Engineer: A cysteine sits among the strands that form one side of this site, with loops forming the other. The target is a Cupin 2 conserved barrel domain-containing protein from Actinomycetes, and the binder is a nanobody, numbered sequentially rather than by an antibody scheme.

The target sequence is: MSERCPADPEIVEDLPIPLAVAGHHQPAPFYLTADMFGGLPVQLAGGELSALVGKPVAAPHTHPVDELYLLVSPNKGGARIEVQLDGRRHELVSPAVMRIPAGSEHCFLTLEAEVGSYCFGVLLGDRL

The starting nanobody is: EVQLVESGGGLVQAGGSLRLSCVASGIIDSDNMLAWYRQPPGNERDWVATIRSDKTYYADSVKGRFTVSRDNAKNTLYLQMNSLEPEDTATYYCWDYYNNIWGQGTLVTVSS

Structure prediction before any mutation:
């Protein structure tokens, strides 16, 4: 194999980075971590949804920072999830954003998703 | 407090059928979201099926062979397992997703 050049400080490859997160059944796939680029005040995680229809990814859990769920799909209306927030149920249809306040108990279930759909969790802080 | 108890596991030959039951000891209220998981010997717990209201969802490995259903009068969740294969050997658990409550499990062994 050819020798790799030193990493470019502006580029991170080989994503996502799996990290253990409280309440999740599997390590979560992170695309932005708090230690990237010398320190970020934000983190971003989320897996592709089409293989997760009906399959829970986490039990209800909390984070010490605000989180935004960003639901996207290749076509408008191509993904639908149910979010549980502090015991109340909400259905979101792509494209959508939902704020999860710090300390609020939450989780989601994918109800429908075309291939290429994501629900990204944007964590507004450097803690998990 | 709700407790979940699975039953109906046992030894069955490949190609055979079993029906598992999950009985709640208290009232499972309006949540209507329950799941079956299984843990093969020496392996992690895998998702099998979910029932939410009138909709059912299945892992690819069991589609067409397993059917999840519910009997509200008996406060019971069922998993009908047909065309069993040795790879289906596992301890089967029911899970109340909303309240994060697991049953104790029932062992299914499928012999070749």
């Amino acid at each position: 194999m050819s020798e790799r050049c030193p990493a470019d400080p502006e580029i991170v490859e080989d994503l996502p980075i799996p990290l253990a997160v409280a309440g999740h059944h599997q390590p979560a796939p992170f695309y932005l971590t708090a230690d990237m680029f010398g320190g970020l005040p934000v983190q971003l995680a989320g897996g592709e949804l089409s293989a997760l229809v009906g399959k829970p990814v986490a039990a209800p859990h909390t984070h010490p920072v605000d989180e935004l769920y960003l639901l996207v799909s290749p076509n408008k209306g191509g993904a639908r999830i149910e979010v549980q927030l502090d015991g109340r149920r909400h259905e979101l249809v792509s494209p959508a954003v939902m704020r999860i306040p710090a300390g609020s108990e939450h989780c989601f279930l994918t109800l429908e998703a075309e291939v290429g759909s994501y629900c990204f969790g944007v964590l507004l802080g450097d803690r998990l | 407090e709700v407790q979940l108890v699975e039953s109906g596991g046992g030894l069955v030959q490949a190609g055979g059928s079993l029906r598992l039951s999950c009985v709640a000891s208290g009232i499972i209220d309006s949540d209507n979201m329950l799941a079956w998981y299984r843990q093969p010997p020496g392996n992690e717990r895998d998702w099998v099926a979910t029932i939410r209201s009138d909709k059912t969802y299945y892992a690819d490995s069991v589609k067409g062979r397993f059917t999840v259903s519910r009997d509200n009068a008996k406060n019971t969740l069922y998993l009908q397992m047909n065309s069993l294969e040795p790879e289906d050997t596992a301890t089967y658990y029911c899970w109340d997703y909303y309240n994060n409550i697991w049953g104790q499990g029932t062992l299914v062994t499928v012999s070749s």

How do they meet?

Analyst: Every structure and outcome here is a prediction, with no measured affinity behind it. Along the target's loops, binder W47 rests on G54, K55 and P56, and binder Y57 covers V53 and G54. Binder T50 hydrogen-bonds to the target's G54 backbone, while binder W95 lies against H25, P56 and A59.

On the target's strands, binder M33 meets L109 and binder Y97 meets C107. Binder R52 forms salt bridges with target E82 and E91 and leans on L111. Target R89 takes a salt bridge and a backbone hydrogen bond from binder D31. Binder Y98 lies against target Q84 and R89, hydrogen-bonding to R89 and the G87 backbone.

Engineer: The first candidate combines the binder mutations R52W, Y57R and Y97M. What happens?

Analyst: Predicted binding is far weaker than at the start. The mutations remove the arginine that pairs with target E82 and E91, along with the rings on V53, G54 and C107. No reliable pose emerges, and the loss cannot be assigned to any one change.

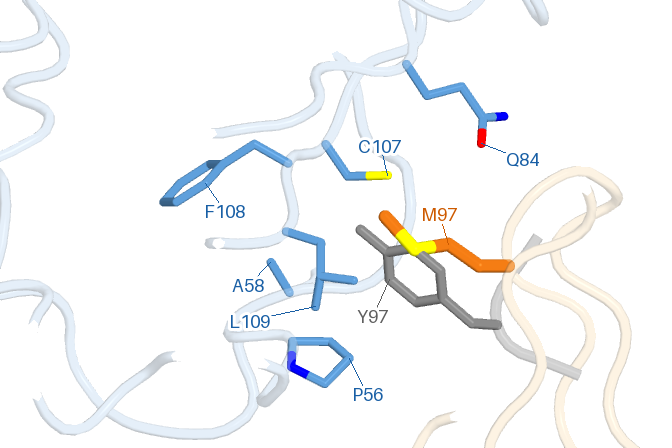
Y97M is shown near target P56, C107 and L109, with the old side chain gray, the new one orange and target residues blue. Dashes in these pictures mark polar contacts in a single prediction; the text goes by what most predictions agree on, which may be fewer bonds.

Engineer: What about Y57H alone, in CDR2?

Analyst: Predicted affinity is lower than for the starting design. Histidine touches target V53 and G54 just as tyrosine does, so the contacts leave the drop unexplained. The smaller, more polar ring may cover that loop less well.

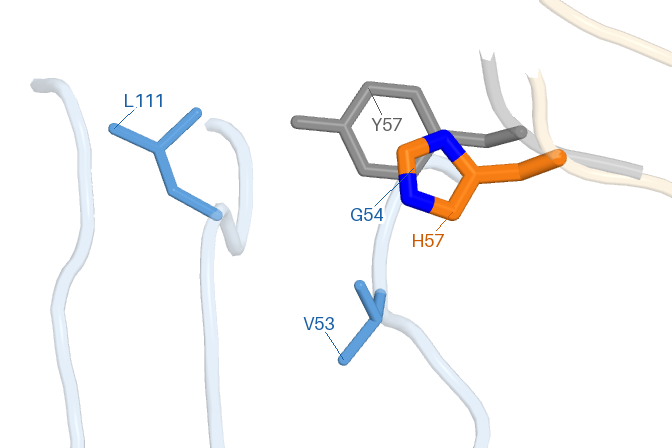
Y57H is shown beside target V53, G54 and L111.

Engineer: And T50K, also in CDR2?

Analyst: The modelled interface deteriorates sharply. Threonine hydrogen-bonds to the backbone of target G54, whereas the lysine candidate cannot be placed with confidence. A long, charged side chain probably fits poorly so close to the loop.

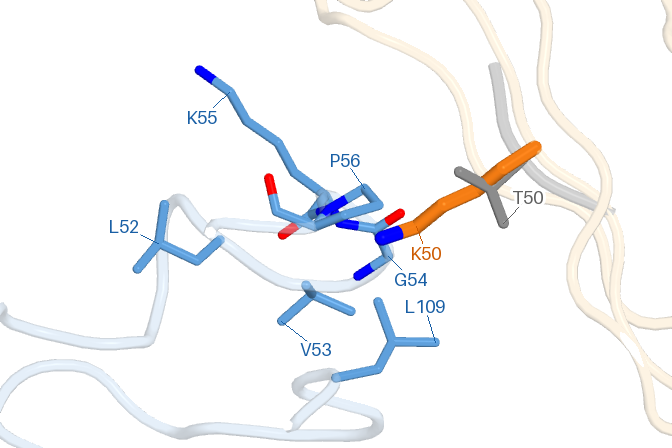
T50K is laid onto the earlier design's pose, near target G54, K55 and P56.

Engineer: How does T50V compare with the start?

Analyst: Predicted binding is greatly reduced, again with no dependable pose. Valine is nearly threonine's shape but lacks its hydroxyl. Together with the lysine result, this suggests that target G54 favors a short hydrogen-bonding partner.

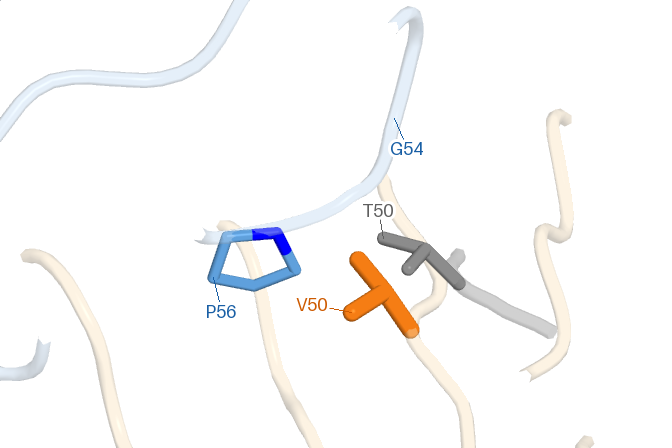
T50V appears with target G54 and P56.

Engineer: Next come K55I in CDR2, and Y97F and Y98I in CDR3.

Analyst: The modelled interface improves, making this candidate the current lead. Binder F97 keeps the contact with target C107 and adds P56 and A58, a largely nonpolar patch that may suit a ring without a hydroxyl. Binder I98 still touches target Q84 but gives up tyrosine's contacts with G87 and R89. Binder position 55 has no steady contact before or after. All three mutations carry forward, though none can take individual credit.

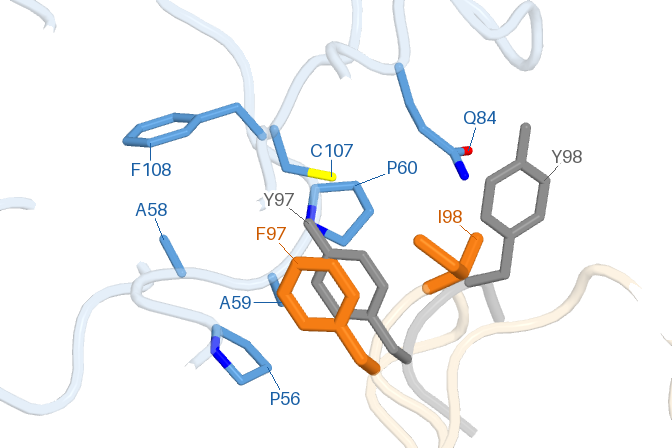
Y97F and Y98I are shown among target P56, A58, Q84 and C107.

Engineer: From that lead, what do M33F, Y57H and I98F do?

Analyst: They weaken predicted binding. In CDR1, binder F33 keeps target L109 but trades E82 for L111. Binder H57 adds a hydrogen bond to the target's V53 backbone, and binder F98 makes a backbone hydrogen bond to Q84 while resting on R89. Meanwhile binder R52 loses target E91 and L111, so the new bonds come with losses elsewhere.

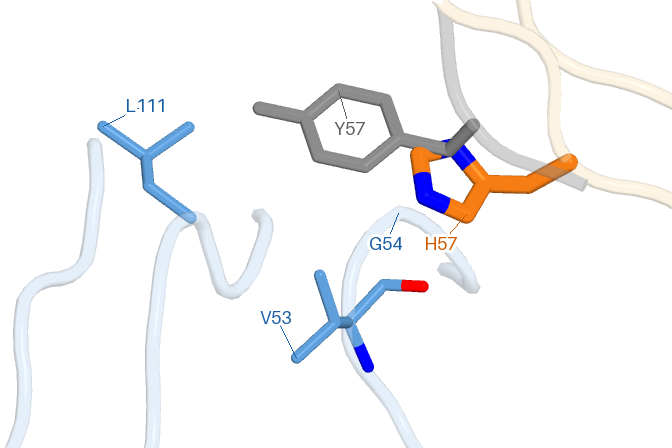
The Y57H mutation is drawn with target V53, G54 and L111.

Engineer: What does M33F do by itself?

Analyst: Predicted affinity falls below the current lead's. The ring again exchanges target E82 for L111, and the pose shifts. Binder W95 gains target C107, and binder F97 gains E82 and F108. However, binder D31 loses its backbone bond to R89, binder W47 leaves G54, and binder R52 loses its E82 salt bridge. Flexible methionine may fit against target L109 with less disturbance.

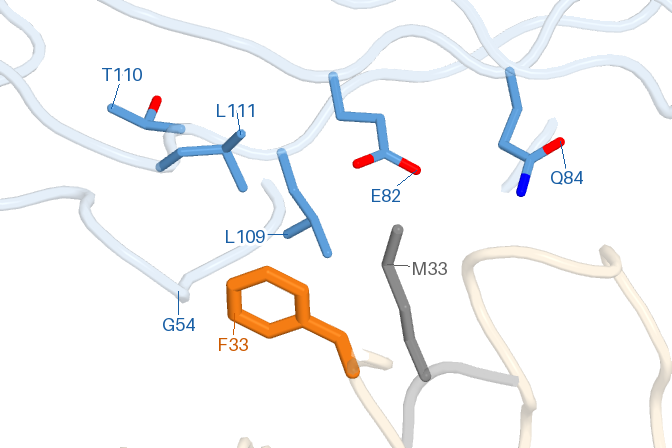
M33F is shown near target E82, L109 and L111.

Engineer: And I98F by itself?

Analyst: Predicted binding is essentially unchanged, so the lead keeps I98. Phenylalanine retains target Q84 and reaches R89, which also gains a hydrogen bond from binder N32. The added contacts bring no evident benefit.

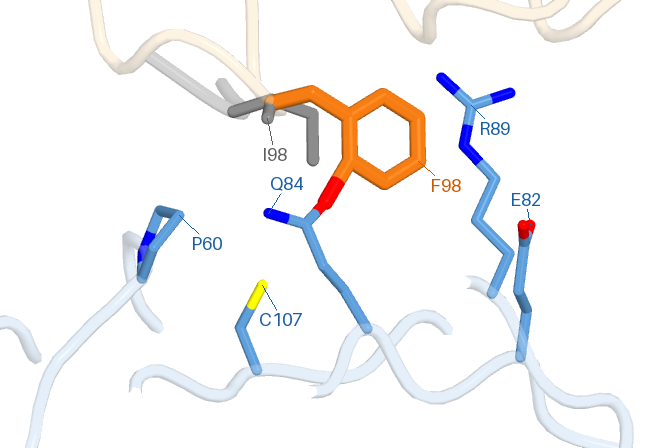
I98F appears beside target Q84, R89 and C107.

Engineer: Suppose M33F and Y57H come with F97L.

Analyst: The modelled interface deteriorates. Binder positions 33 and 57 keep their partners, but L97 only grazes target P56, A58, P60 and C107, where phenylalanine sits against most of that patch. Binder R52 also loses target E91 and L111. Since M33F and Y57H are each unfavorable alone, leucine's own effect is unclear.

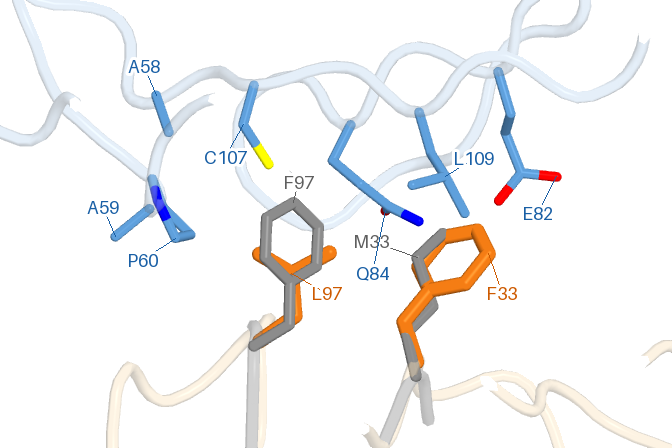
F97L and M33F are drawn with target A58, P60, E82, C107 and L109.

Engineer: What is the result of Y57V?

Analyst: Predicted affinity is much lower. Valine keeps target G54 but loses V53, and the nanobody shifts. Binder M33, W47 and T50 pick up loop contacts, while binder D31 loses its backbone bond to target R89 and binder R52 loses E91 and L111. Tyrosine's bulk may help set the angle of the whole binder.

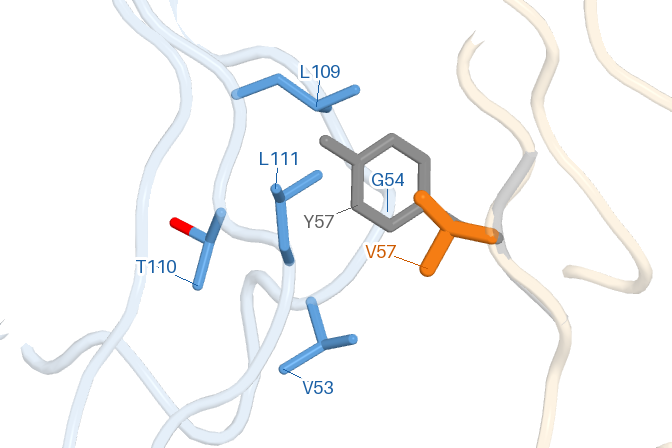
Y57V is shown near target V53, G54 and L111, with the old binder laid onto the new pose.

Engineer: How about R52Q, in CDR2?

Analyst: This candidate has weaker predicted binding than the lead. Glutamine hydrogen-bonds to target E82, but the salt bridges to E82 and E91 and the contact with L111 disappear. That neutral bond apparently does not make up the difference.

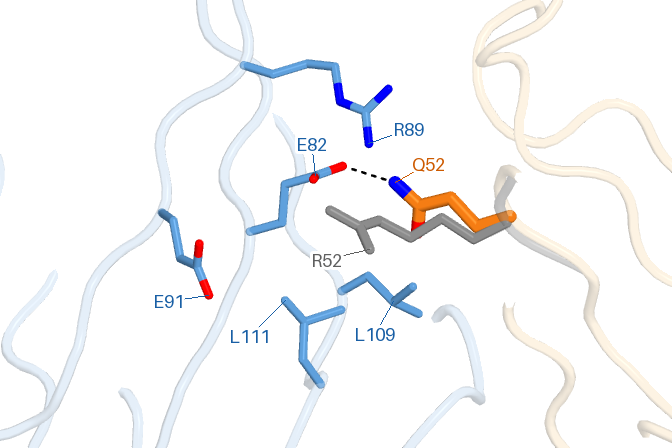
R52Q is shown among target E82, R89, E91 and L111.

Engineer: Take Y57N, W95M and I98S together.

Analyst: The modelled interface deteriorates severely. In the lead, these side chains cover target V53 and G54, P56, and Q84, respectively, and the candidate has no trustworthy pose. Losing so much nonpolar surface is a plausible cause, though the mutations cannot be separated.

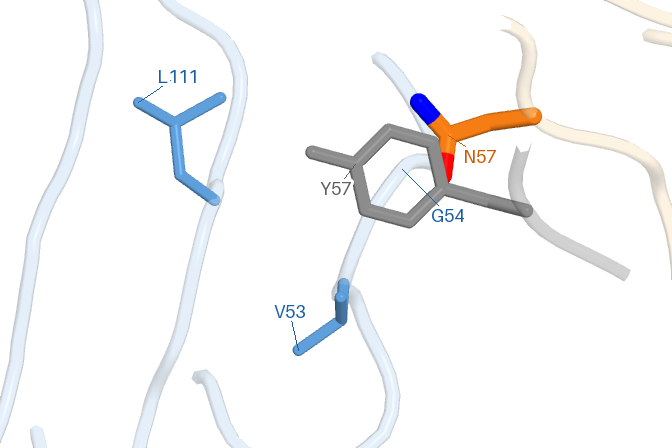
Y57N is drawn beside target V53, G54 and L111.

Engineer: What follows from D31F, Y57I and I98Y?

Analyst: A large drop in predicted affinity, with the placement too uncertain to read new contacts. D31F removes the charge that pairs with target R89, and Y57I takes the ring off V53 and G54. I98Y restores the starting residue by target Q84. The first two look more suspect, but neither is isolated.

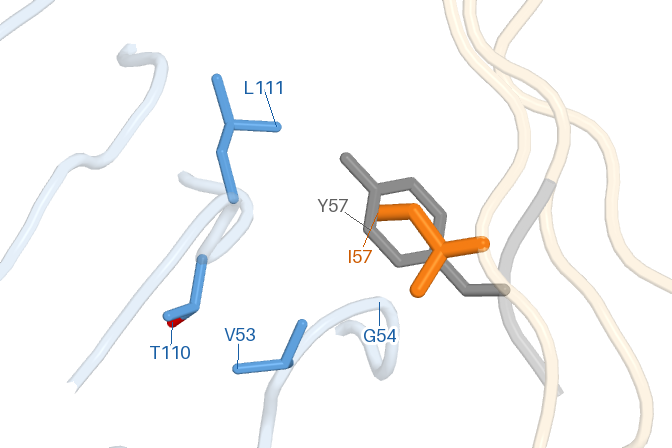
Y57I appears with target V53, G54, T110 and L111.

Engineer: And R52Q with Y57H and F97L?

Analyst: Predicted binding is reduced. Binder Q52 again replaces the salt bridges with a hydrogen bond to target E82, and binder H57 stays on V53 and G54. Binder L97 keeps target P56 but leaves A58 and C107. The first two mutations are unfavorable separately, so this says little about leucine.

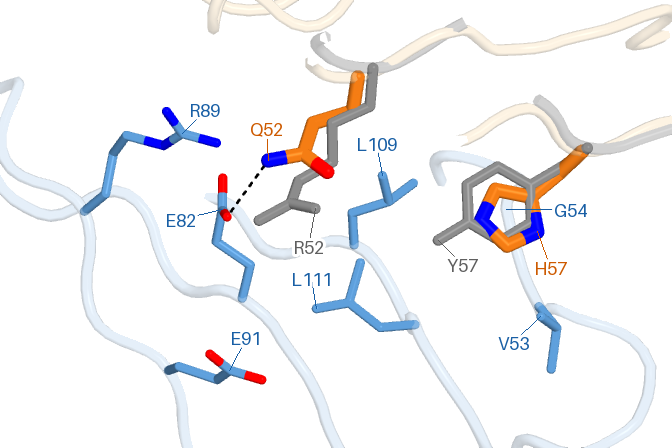
R52Q and Y57H are shown with target V53, G54, E82 and E91.

Engineer: What if Y57H is paired with F97Y?

Analyst: Predicted binding is much weaker than the lead's. Binder H57 keeps its loop contacts, but Y97 holds only target C107, losing P56 and A58. Binder D31 loses its backbone bond to target R89, and binder R52 loses E91 and L111. The drop exceeds that of Y57H in the starting design, hinting that a hydroxyl at 97 suits this patch poorly.

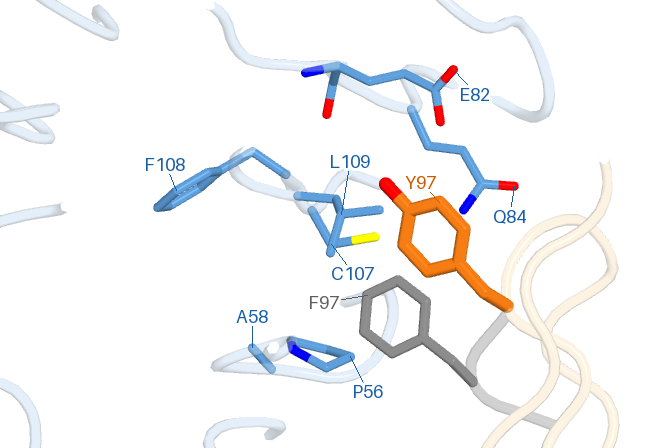
F97Y is drawn near target P56, A58 and C107.

Engineer: How do F97I and I98L fare?

Analyst: Predicted affinity is higher, and both mutations enter the current lead. Binder I97 touches target P56 without phenylalanine's contacts to A58 and C107, while binder L98 rests on Q84 as isoleucine does. The contacts do not explain the gain. These aliphatic side chains may simply fit better as a pair.

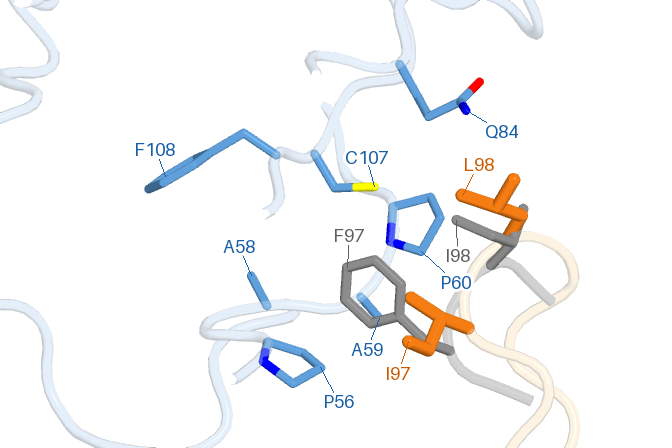
F97I and I98L are shown among target P56, A58, Q84 and C107.

Engineer: On that background, what does R52N do?

Analyst: Predicted binding is stronger, so this becomes the current lead. Arginine bridges to target E82 and E91 and lies on L109 and L111, but it also brings its positive charge close to target R89. Asparagine hydrogen-bonds to E82 and retains L109. Binder S53 gains a hydrogen bond to R89, while binder M33 loses E82.

Relief of repulsion may contribute, but glutamine is also neutral and lowers predicted affinity in the earlier lead. Asparagine's shorter reach, the new S53 bond or the altered CDR3 could account for the difference.

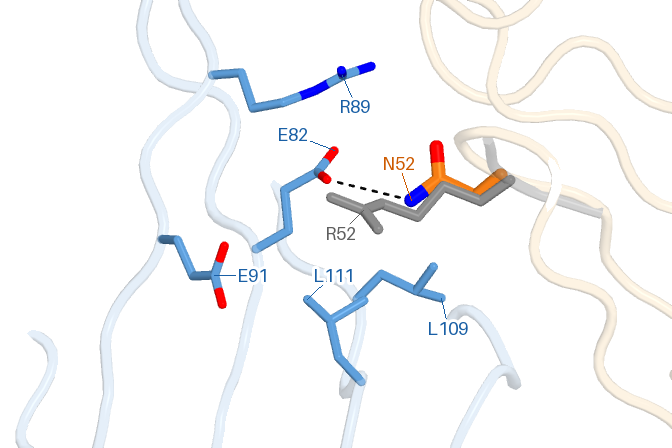
R52N is shown among target E82, R89, E91 and L109.

Engineer: What about M33L with Y57H?

Analyst: The modelled interface deteriorates relative to the new lead. Binder L33 still meets target L109, and binder H57 still covers V53 and G54. Target R89 switches its hydrogen bond from binder S53 to N52. These small changes explain little, though the result agrees with Y57H alone.

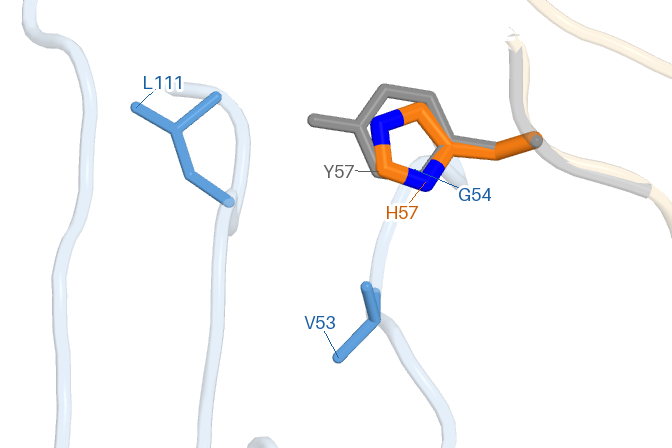
Y57H is pictured against target V53, G54 and L111.

Engineer: And D31E, in CDR1?

Analyst: Predicted affinity stays about level, and the lead keeps D31. Aspartate makes a backbone hydrogen bond to target R89, whereas glutamate only brushes it. That particular bond seems dispensable here, at least with the negative charge preserved.

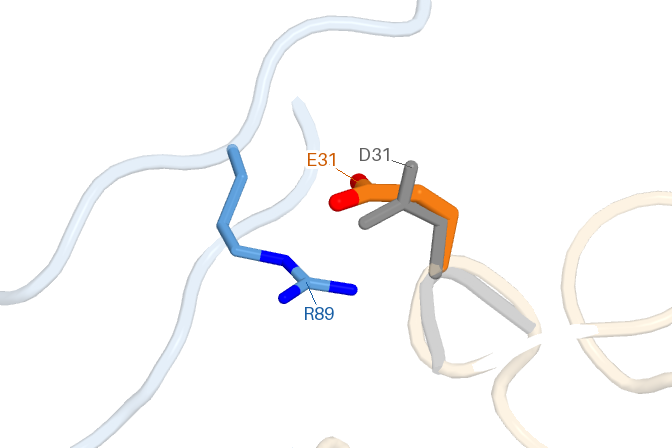
D31E is shown beside target R89.

Engineer: Which design is best overall?

Analyst: The one carrying R52N, K55I, Y97I and Y98L relative to the start. Its predicted binding is far stronger than the starting nanobody's, and its interface is modelled with confidence.

Its sequence is: EVQLVESGGGLVQAGGSLRLSCVASGIIDSDNMLAWYRQPPGNERDWVATINSDITYYADSVKGRFTVSRDNAKNTLYLQMNSLEPEDTATYYCWDILNNIWGQGTLVTVSS

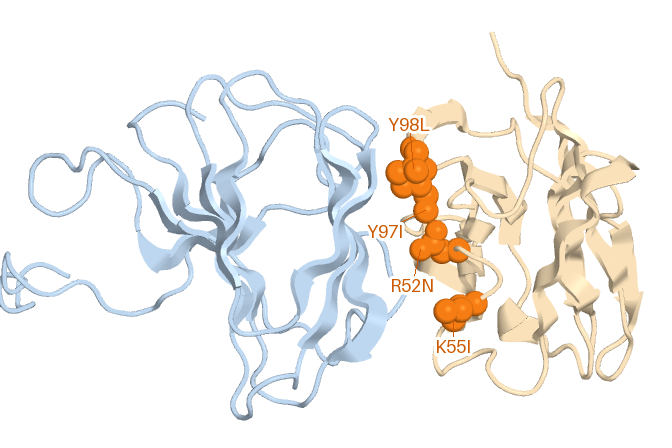
The whole final complex is shown with the target pale blue, the binder pale orange and side chains that differ from the start as orange spheres.

Engineer: So what does this target want from a binder?

Analyst: At the target's V53 to P56 loop, the predictions favor binder T50, with its small hydroxyl side chain, and the large ring of binder Y57. Binder W47 and W95 also cover the loops, with binder N100 on target A59 and binder W102 on target H25, although none of those four is mutated alone.

In CDR3, they favor the aliphatic pair I97 and L98 against target P56 and Q84. On the strands, they favor flexible binder M33 on target L109 and a short, neutral binder N52 bonding to E82, with binder S53 and D31 engaging R89. Glutamate at binder 31 and phenylalanine at 98 appear tolerated, and binder I55 has no demonstrated role.

The predictions argue against lysine or valine at binder 50, smaller replacements for Y57, phenylalanine at 33, glutamine at 52 and, less certainly, tyrosine at 97. Overall, they favor side chains that fit the loops and strands together over those that merely add contacts.